User: Which surface does this antibody Fv cover on its target, a DUF3870 domain-containing protein from a Bacillota bacterium?

Target: MPVGGRRVKTYYIVGDAQVASNNPIQQQYGAFFVGLEVNVHGHIIEASCNAILPLTRDFVRRLLVGRNINDIEEICADVDRYYHGSSQRTIIVALKDAHKKYSSKIASQREN

Starting Fv: VH: EVQLVESGGGLVQPGGSLRLSCATSGYGFDLYPLHWMRQAPGKGLEWVAGIRPAFDETSYADSVKGRFTISVDKSKNTLYLQMNSLRAEDTAVYYCARLVLTEDSGELIYVIVWGQGTLVTVSS VL: DIQMTQSPSSLSASVGDRVTITCRASQDIKKKLNWYQQKPGKAPKLLIYYADNLLSGVPSRFSGSGSGTDYTLTISSLQPEDFATYYCQQEKGIRLTFGAGTKVEIK

A model of the two together, with the target as the first chain:
């Protein structure tokens, strides 16, 4: 049962990273970003990124969905292990930025 | 509604082998972690093995490493546990379990859903 | 592996009593802790997820608390159907671990 189309409490965050000037993503979009739909606990419900190839976007999605952004070190280790494209380190930077945004903007709200 | 049905339990001699199956349904079988748990008679719950199906990333409890193999058949939505070199201390009810995305009180969450269990008895 | 130290191993209580069960993790599990109730011959039943969130349909007398390494399950007024064994279970990563369990018995 897909979760889209229901009114449930989730949040959208975007992690950004500067890409190298010779990277096709930089030439098309100016920056790399990963979009995450998360709940208040940091569970990743859906994920996407601005990689050029649909296969790459799906691979990144499958690597992230079902995980918790608070496990950022484990997630980044898996990117390092399984993603062998030129954007590997850029993806890692973007994910760490998303974790920072989750921590500062969303995680504090569940305390109240 | 996600359901998990274990099968393949039974009586086996020490040193023998047995393969457990877990038929399941529902969205996300190929994305979310799947697990085998067990409970020896009169004892507590013990995690046995887990797998992330997308990358066949497996992990095992030390007590079963090298003897048990967790695997999936994505085309059949079926989780397996191959148990080799069985010992008396492996006697237990074995449960399959999976992470399931669900709605609870207006929030999307992941919870672990358990099957009903299948008994494995290792005895001469 | 993350060790889960659950206490007490058993307790006797009367209907109406307040019951407290604790779990300590060997490292910070960031509230990725579940509480289960298990009755003989049955699969474990989830009560509390993410340390302090009561699953819909679970009676409000159950509550969870804690963060970091220390977690608590509380039953505010014990009922006859609450006599069971309770387990904590950490979910930090794919390698799950359980506390040894707490058997709650009628006094």
């Amino acid at each position: 049962m897909p979760v889209g189309g229901r009114r449930v409490k989730t949040y959208y965050i975007v992690g950004d990273a500067q890409v190298a000037s010779n990277n096709p993503i930089q030439q098309q979009y100016g920056a790399f970003f990963v979009g995450l739909e998360v709940n208040v606990h940091g569970h990743i419900i859906e994920a996407s990124c601005n990689a050029i190839l649909p296969l790459t976007r799906d691979f990144v999605r499958r690597l992230l969905v079902g995980r918790n952004i608070n496990d950022i070190e484990e997630i980044c280790a898996d990117v390092d292990r399984y993603y062998h494209g030129s954007s590997q380190r850029t993806i890692i930077v973007a994910l760490k930025d998303a974790h920072k945004k989750y921590s500062s903007k969303i995680a504090s709200q569940r305390e109240n | 509604e996600v359901q998990l049905v274990e099968s393949g339990g039974g009586l086996v001699q020490p040193g023998g082998s047995l393969r457990l199956s877990c038929a399941t349904s529902g969205y996300g079988f190929d994305l979310y972690p799947l697990h085998w748990m067990r409970q020896a008679p009169g004892k507590g719950l013990e995690w046995v093995a887990g797998i992330r199906p997308a990358f066949d990333e497996t992990s095992y409890a030390d007590s079963v490493k090298g003897r048990f193999t967790i695997s999936v058949d994505k085309s059949k939505n079926t989780l397996y546990l191959q148990m080799n070199s069985l010992r008396a201390e492996d006697t237990a009810v074995y449960y399959c379990a999976r992470l399931v995305l669900t709605e609870d009180s207006g929030e999307l969450i992941y919870v672990i859903v358990w099957g009903q269990g299948t008994l494995v008895t290792v005895s001469s | 592996d993350i060790q889960m130290t659950q206490s007490p191993s058993s307790l006797s209580a009367s209907v109406g009593d307040r019951v407290t069960i604790t779990c300590r993790a060997s490292q910070d599990i960031k509230k990725k802790l579940n509480w289960y109730q298990q009755k003989p011959g049955k699969a474990p039943k989830l009560l509390i997820y993410y340390a302090d969130n009561l699953l819909s349909g679970v009676p409000s007398r159950f509550s969870g608390s804690g963060s970091g390494t220390d977690y608590t399950l509380t039953i505010s007024s014990l009922q006859p159907e609450d006599f069971a064994t309770y387990y904590c279970q950490q979910e930090k990563g794919i390698r799950l671990t359980f506390g040894a369990g707490t058997k709650v018995e009628i006094k």

Model: It covers the target's stretches R6–T10 and N39–I45, and a helix-and-loop face from F59 to Y82. Every structure and binding effect here is computed, not measured. Binder residues carry HC or LC, for heavy or light chain, numbered sequentially along each; the rest are the target's.

User: HC L99 grazes G66, HC E107 hydrogen-bonds to H41, and LC Y50 contacts H41 and R110. What would you expect from HC L99H, HC E107H and LC Y50V together?

Model: Probably weaker binding than the start. HC H99 has no steady partner, HC H107 meets K9, and LC V50 keeps only H41. HC Y110 also loses I44, which may contribute.

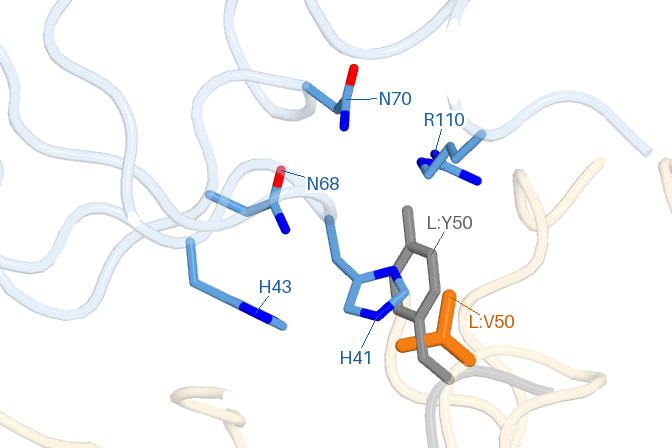
LC Y50V near H41 and R110, with the old side chain gray, the new orange and target residues blue. These views use one predicted model apiece and draw its polar contacts as dashes; some don't hold up in repeat predictions, and the text doesn't count them.

User: LC G93 brushes D71 and E74. Does LC G93D leave binding intact?

Model: Yes, essentially untouched in the prediction. The aspartate finds no lasting partner, though LC K92 pairs with E74. The start remains the running best.

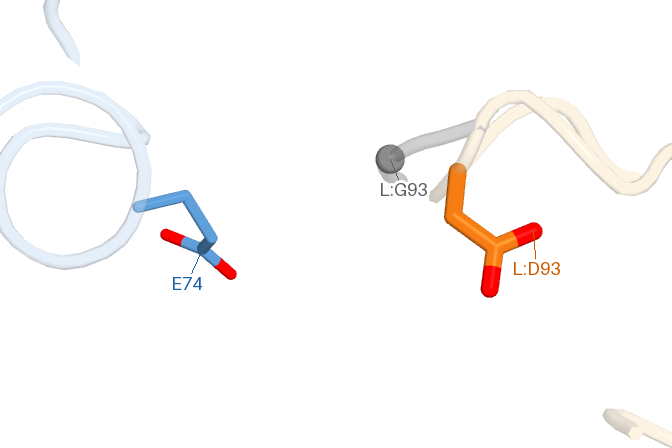
LC G93D near E74.

User: HC E57 pairs with R81 but sits near D78. Rate HC E57K plus HC E107L, which replaces that H41 partner.

Model: Beneficial, most likely; this becomes the running best. HC K57 forms salt bridges with E74 and D78 and lies against Y82, while HC L107 meets N39. Turning repulsion into attraction plausibly helps, though neither replacement is tested alone.

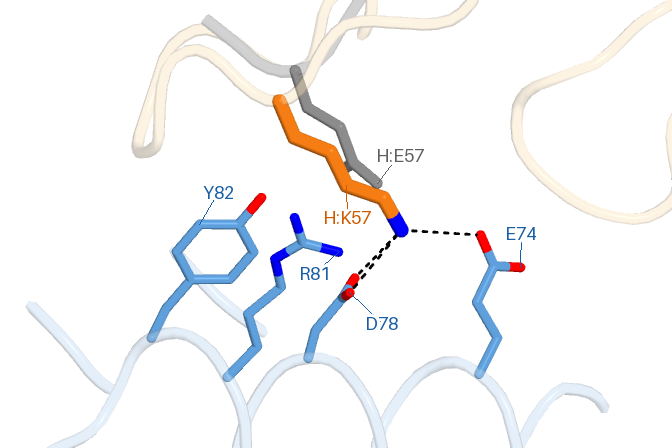
HC E57K among E74, D78, R81 and Y82.

User: HC R52 lies against R67, and LC Y50 against H41 and R110. Classify HC R52G with LC Y50F.

Model: Strongly affinity-reducing, by prediction. The mutant cannot be placed reliably on the target, so contacts offer no explanation.

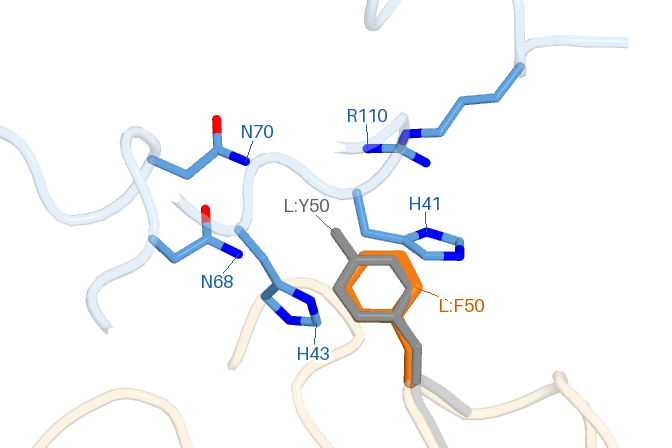
LC Y50F laid onto the earlier pose, near H41 and R110.

User: HC L31 touches R62. HC Y110 covers H43, I44, I45 and G66, hydrogen-bonding to the I44 and G66 backbones. What should HC L31Y with HC Y110P do?

Model: Probably weaken binding. HC Y31 adds R61 and V65, but HC P110 retains only H43. Losing the tyrosine's network may outweigh the gain.

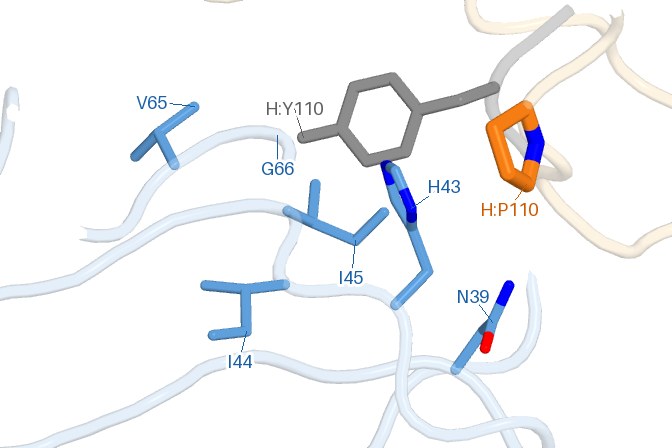
HC Y110P beside H43, I44, I45 and G66.

User: Does HC Y110L alone, at that same site, preserve binding?

Model: No, it is predicted to impair it. Leucine reaches H43 and G66 but loses I44, I45 and the hydrogen bonds, suggesting that hydrophobicity cannot substitute for the ring and hydroxyl.

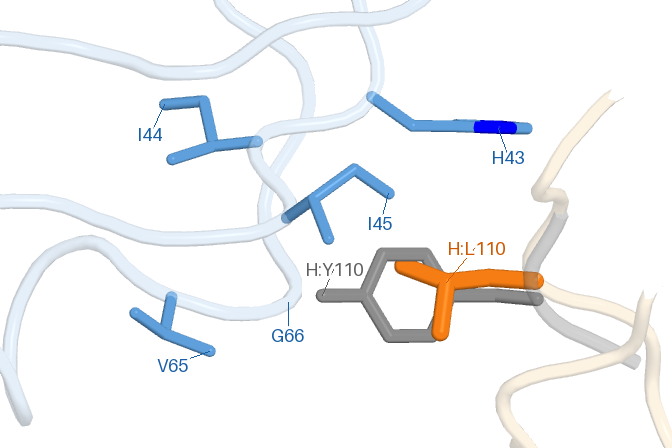
HC Y110L beside H43, I44, I45 and G66.

User: HC S105 has no steady partner. Rate HC S105G.

Model: Neutral, most likely, and not kept. Glycine also stays clear of the target, so this side chain seems dispensable.

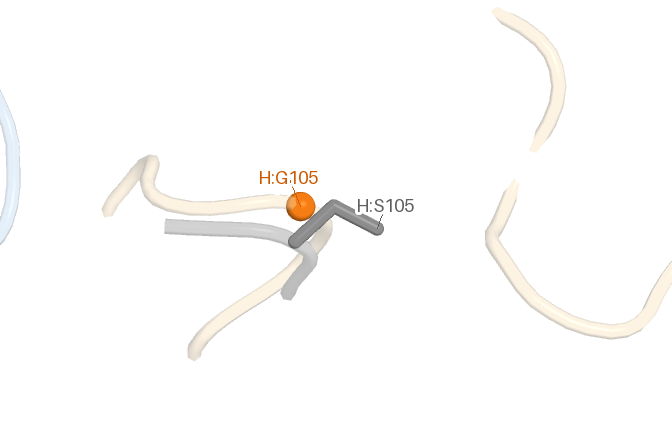
HC S105G, with no target residue close enough to draw.

User: Classify LC G93P, at the glycine skimming D71 and E74.

Model: Affinity-reducing, as modelled. Proline skims the same residues, but HC K57 loses its E74 salt bridge amid other shifts. A stiffer loop may disturb the fit.

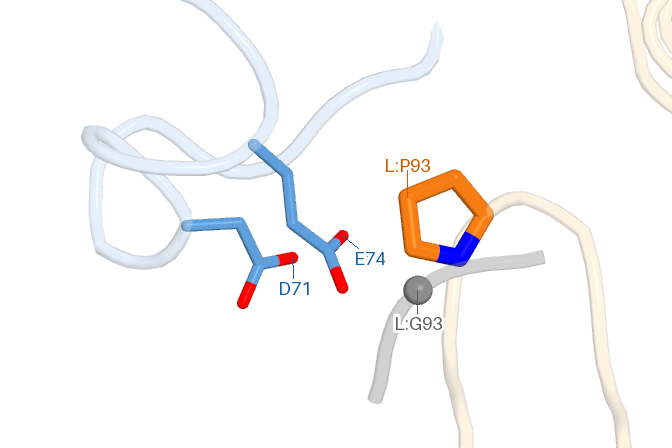
LC G93P near D71 and E74.

User: HC R52 adjoins R67, and HC K57 engages E74, D78 and Y82. What do you expect of HC R52Y with HC K57M?

Model: Probably much weaker binding, with no dependable pose. Removing positive charges near an acidic patch is a plausible cause.

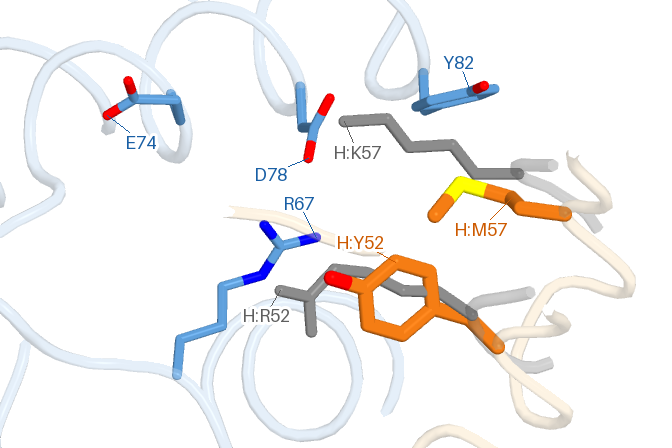
HC K57M and HC R52Y near R67, E74, D78 and Y82.

User: Does binding survive LC Y50P, replacing the ring against H41 and R110?

Model: Yes, with little predicted change, and the running best stands. Proline keeps only H41, so the ring appears unnecessary.

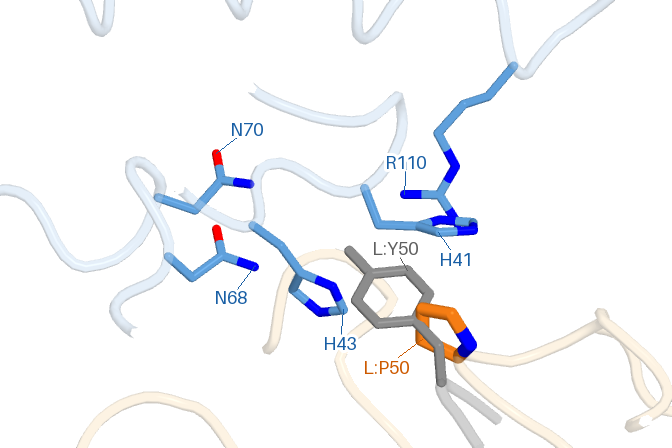
LC Y50P near H41 and R110.

User: HC D30 pairs with R62, HC Y32 covers V65 and G66, and HC R52 meets R67. Rate HC D30H, HC Y32F and HC R52W together.

Model: Very harmful, most likely, and no trustworthy pose emerges. Each mutant lacking HC R52 fares this way, hinting that it matters despite its positive neighbor, but each carries other replacements too.

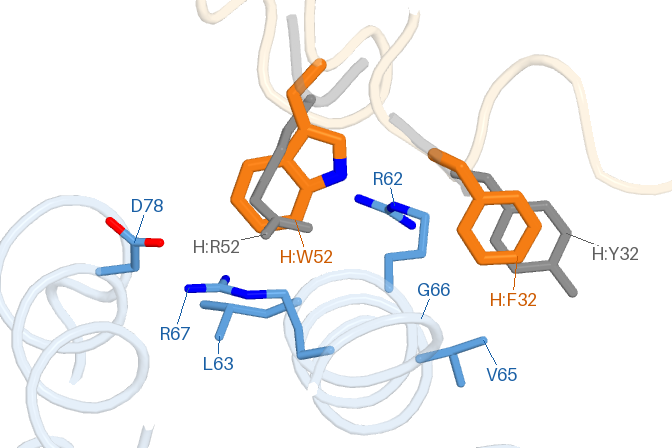
HC R52W and HC Y32F near R62, V65, G66 and R67.

User: HC L101 rests on I45, and HC G106 makes a backbone hydrogen bond with K9. Classify HC L101Y with HC G106K.

Model: Sharply affinity-reducing in the prediction, with the pose unresolved. Added bulk at either position could crowd the interface.

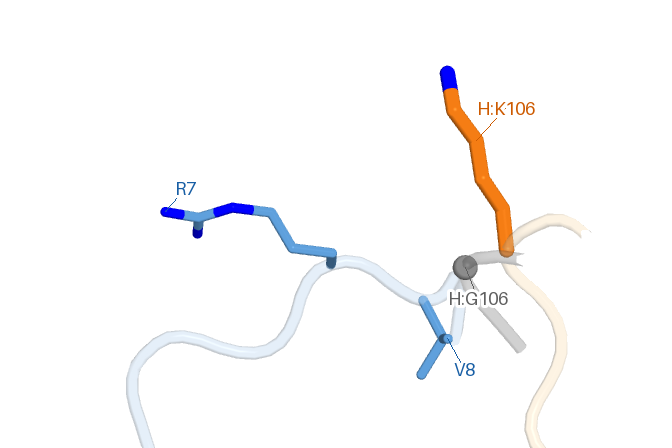
HC G106K near R7 and V8.

User: LC N53 just reaches H41. What might LC N53S do?

Model: Probably nothing to binding, so it is not kept. Serine hydrogen-bonds to H41 and R110, but such bonds may merely replace ones to water.

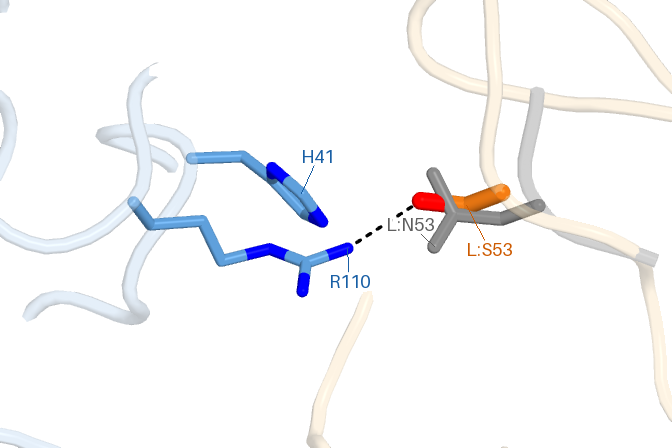
LC N53S near H41 and R110.

User: HC I109 grazes N39 and H43, LC K32 touches N68 and pairs with D71, and LC Y50 meets H41 and R110. Do HC I109V, LC K32S and LC Y50N together leave binding intact?

Model: Yes, and they are predicted to improve it, giving a new running best. HC V109 and LC S32 make only light contact, LC N50 keeps H41, and LC K30 gains N70. Smaller side chains may let the surfaces settle together, though no single replacement can be credited.

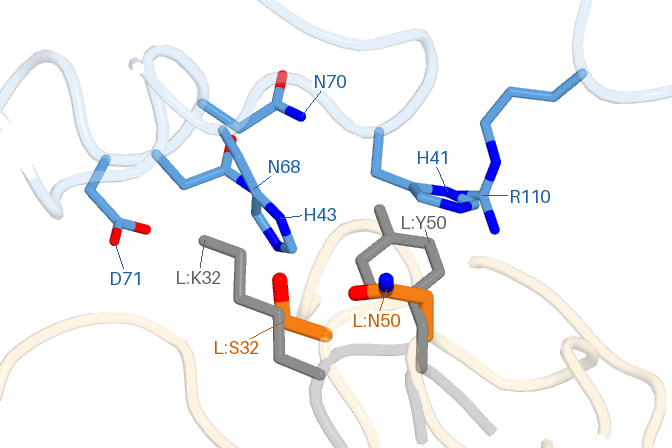
LC Y50N and LC K32S near H41, N68, D71 and R110.

User: HC P33 makes no lasting contact. Rate HC P33V.

Model: Beneficial, most likely, and carried forward. Valine has no steady partner either, but HC L31 gains V65, HC V109 settles against H43, and HC F55 shifts from F59 and R62 to D78. The effect seems indirect, perhaps through loop shape.

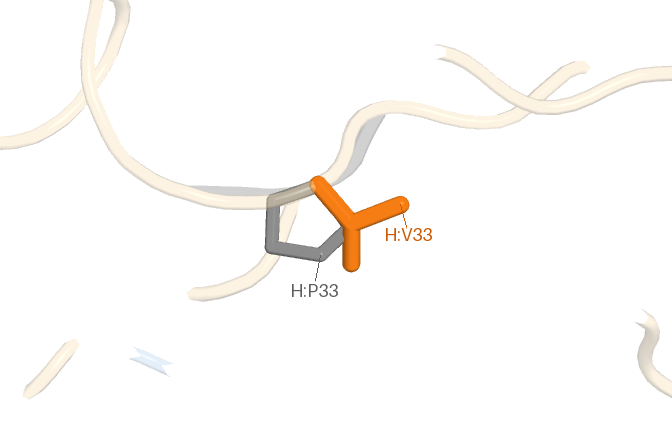
HC P33V, with no target residue near enough to show.

User: LC K30 leans on N70. Classify LC K30R.

Model: Affinity-reducing, as computed. Arginine hydrogen-bonds to the N70 backbone, but LC K92 loses its own bond there, and the recent V65 and H43 gains vanish. The larger group may displace its neighbors.

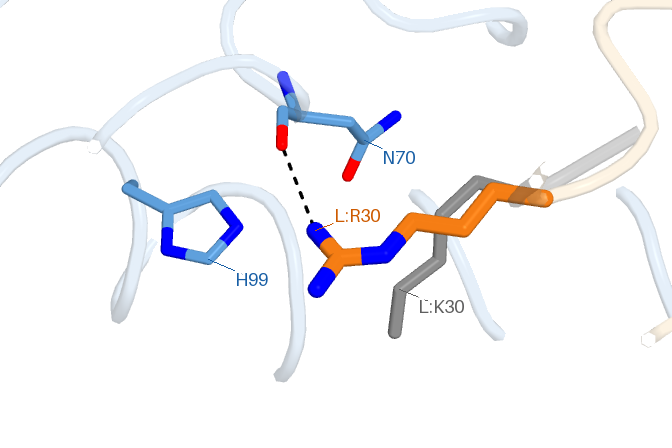
LC K30R near the target's N70 and H99.

User: HC G106 bonds to the K9 backbone, LC S32 brushes N68, and LC G93 now hydrogen-bonds to D71. What would HC G106D, LC S32V and LC G93D do together?

Model: Probably weaken binding greatly. HC D106 keeps the K9 bond and LC V32 still brushes N68, but LC D93 loses the D71 bond and LC K92 its N70 bond. Aspartate, tolerated earlier at LC 93, may now sit poorly beside D71 and E74, though the other replacements could be responsible.

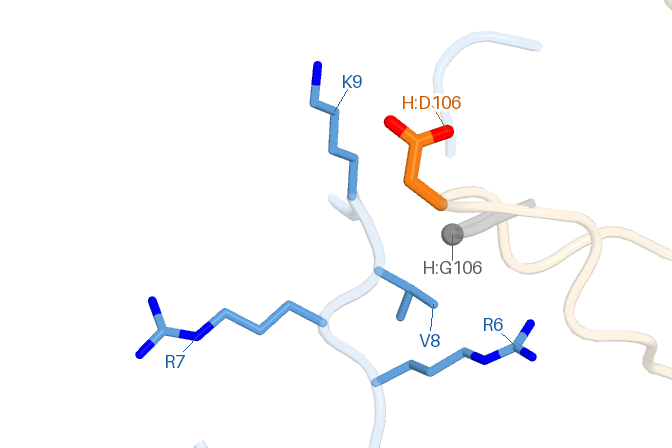
HC G106D near R6, R7, V8 and K9.

User: Which design is best overall, and what does this target want?

Model: The best combines HC P33V, HC E57K, HC E107L, HC I109V, LC K32S and LC Y50N. It is predicted to bind far better than the start, with a confidently modelled interface.

Its sequence: VH: EVQLVESGGGLVQPGGSLRLSCATSGYGFDLYVLHWMRQAPGKGLEWVAGIRPAFDKTSYADSVKGRFTISVDKSKNTLYLQMNSLRAEDTAVYYCARLVLTEDSGLLVYVIVWGQGTLVTVSS VL: DIQMTQSPSSLSASVGDRVTITCRASQDIKKSLNWYQQKPGKAPKLLIYNADNLLSGVPSRFSGSGSGTDYTLTISSLQPEDFATYYCQQEKGIRLTFGAGTKVEIK

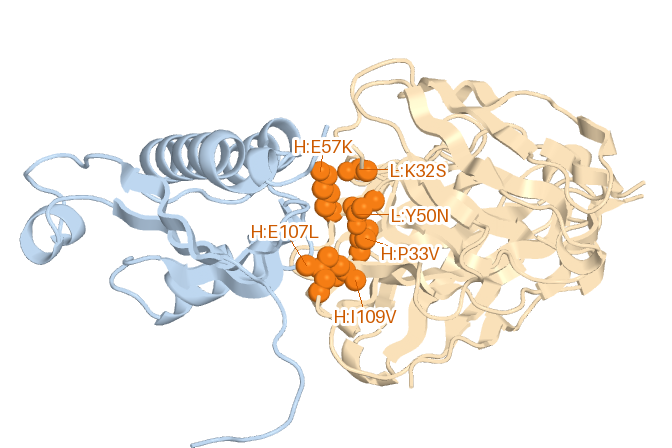
The final complex, target pale blue and binder pale orange, with changed side chains as orange spheres.

The predictions favor tyrosine at HC 110, spanning H43–I45 and G66, flanked by leucines at HC 101 and HC 108 against I45. They favor positive charge toward the acidic face: HC K57 for E74 and D78, probably HC R52 for E74, and LC K92 for D71. Valine at HC 33 appears to help indirectly, while LC 50 needs no aromatic ring and HC 105 and LC 53 tolerate smaller residues.

They argue against leucine or proline at HC 110, proline at LC 93 and arginine at LC 30. Replacing HC R52 or HC G106 also looks risky, although that evidence comes only from combined replacements.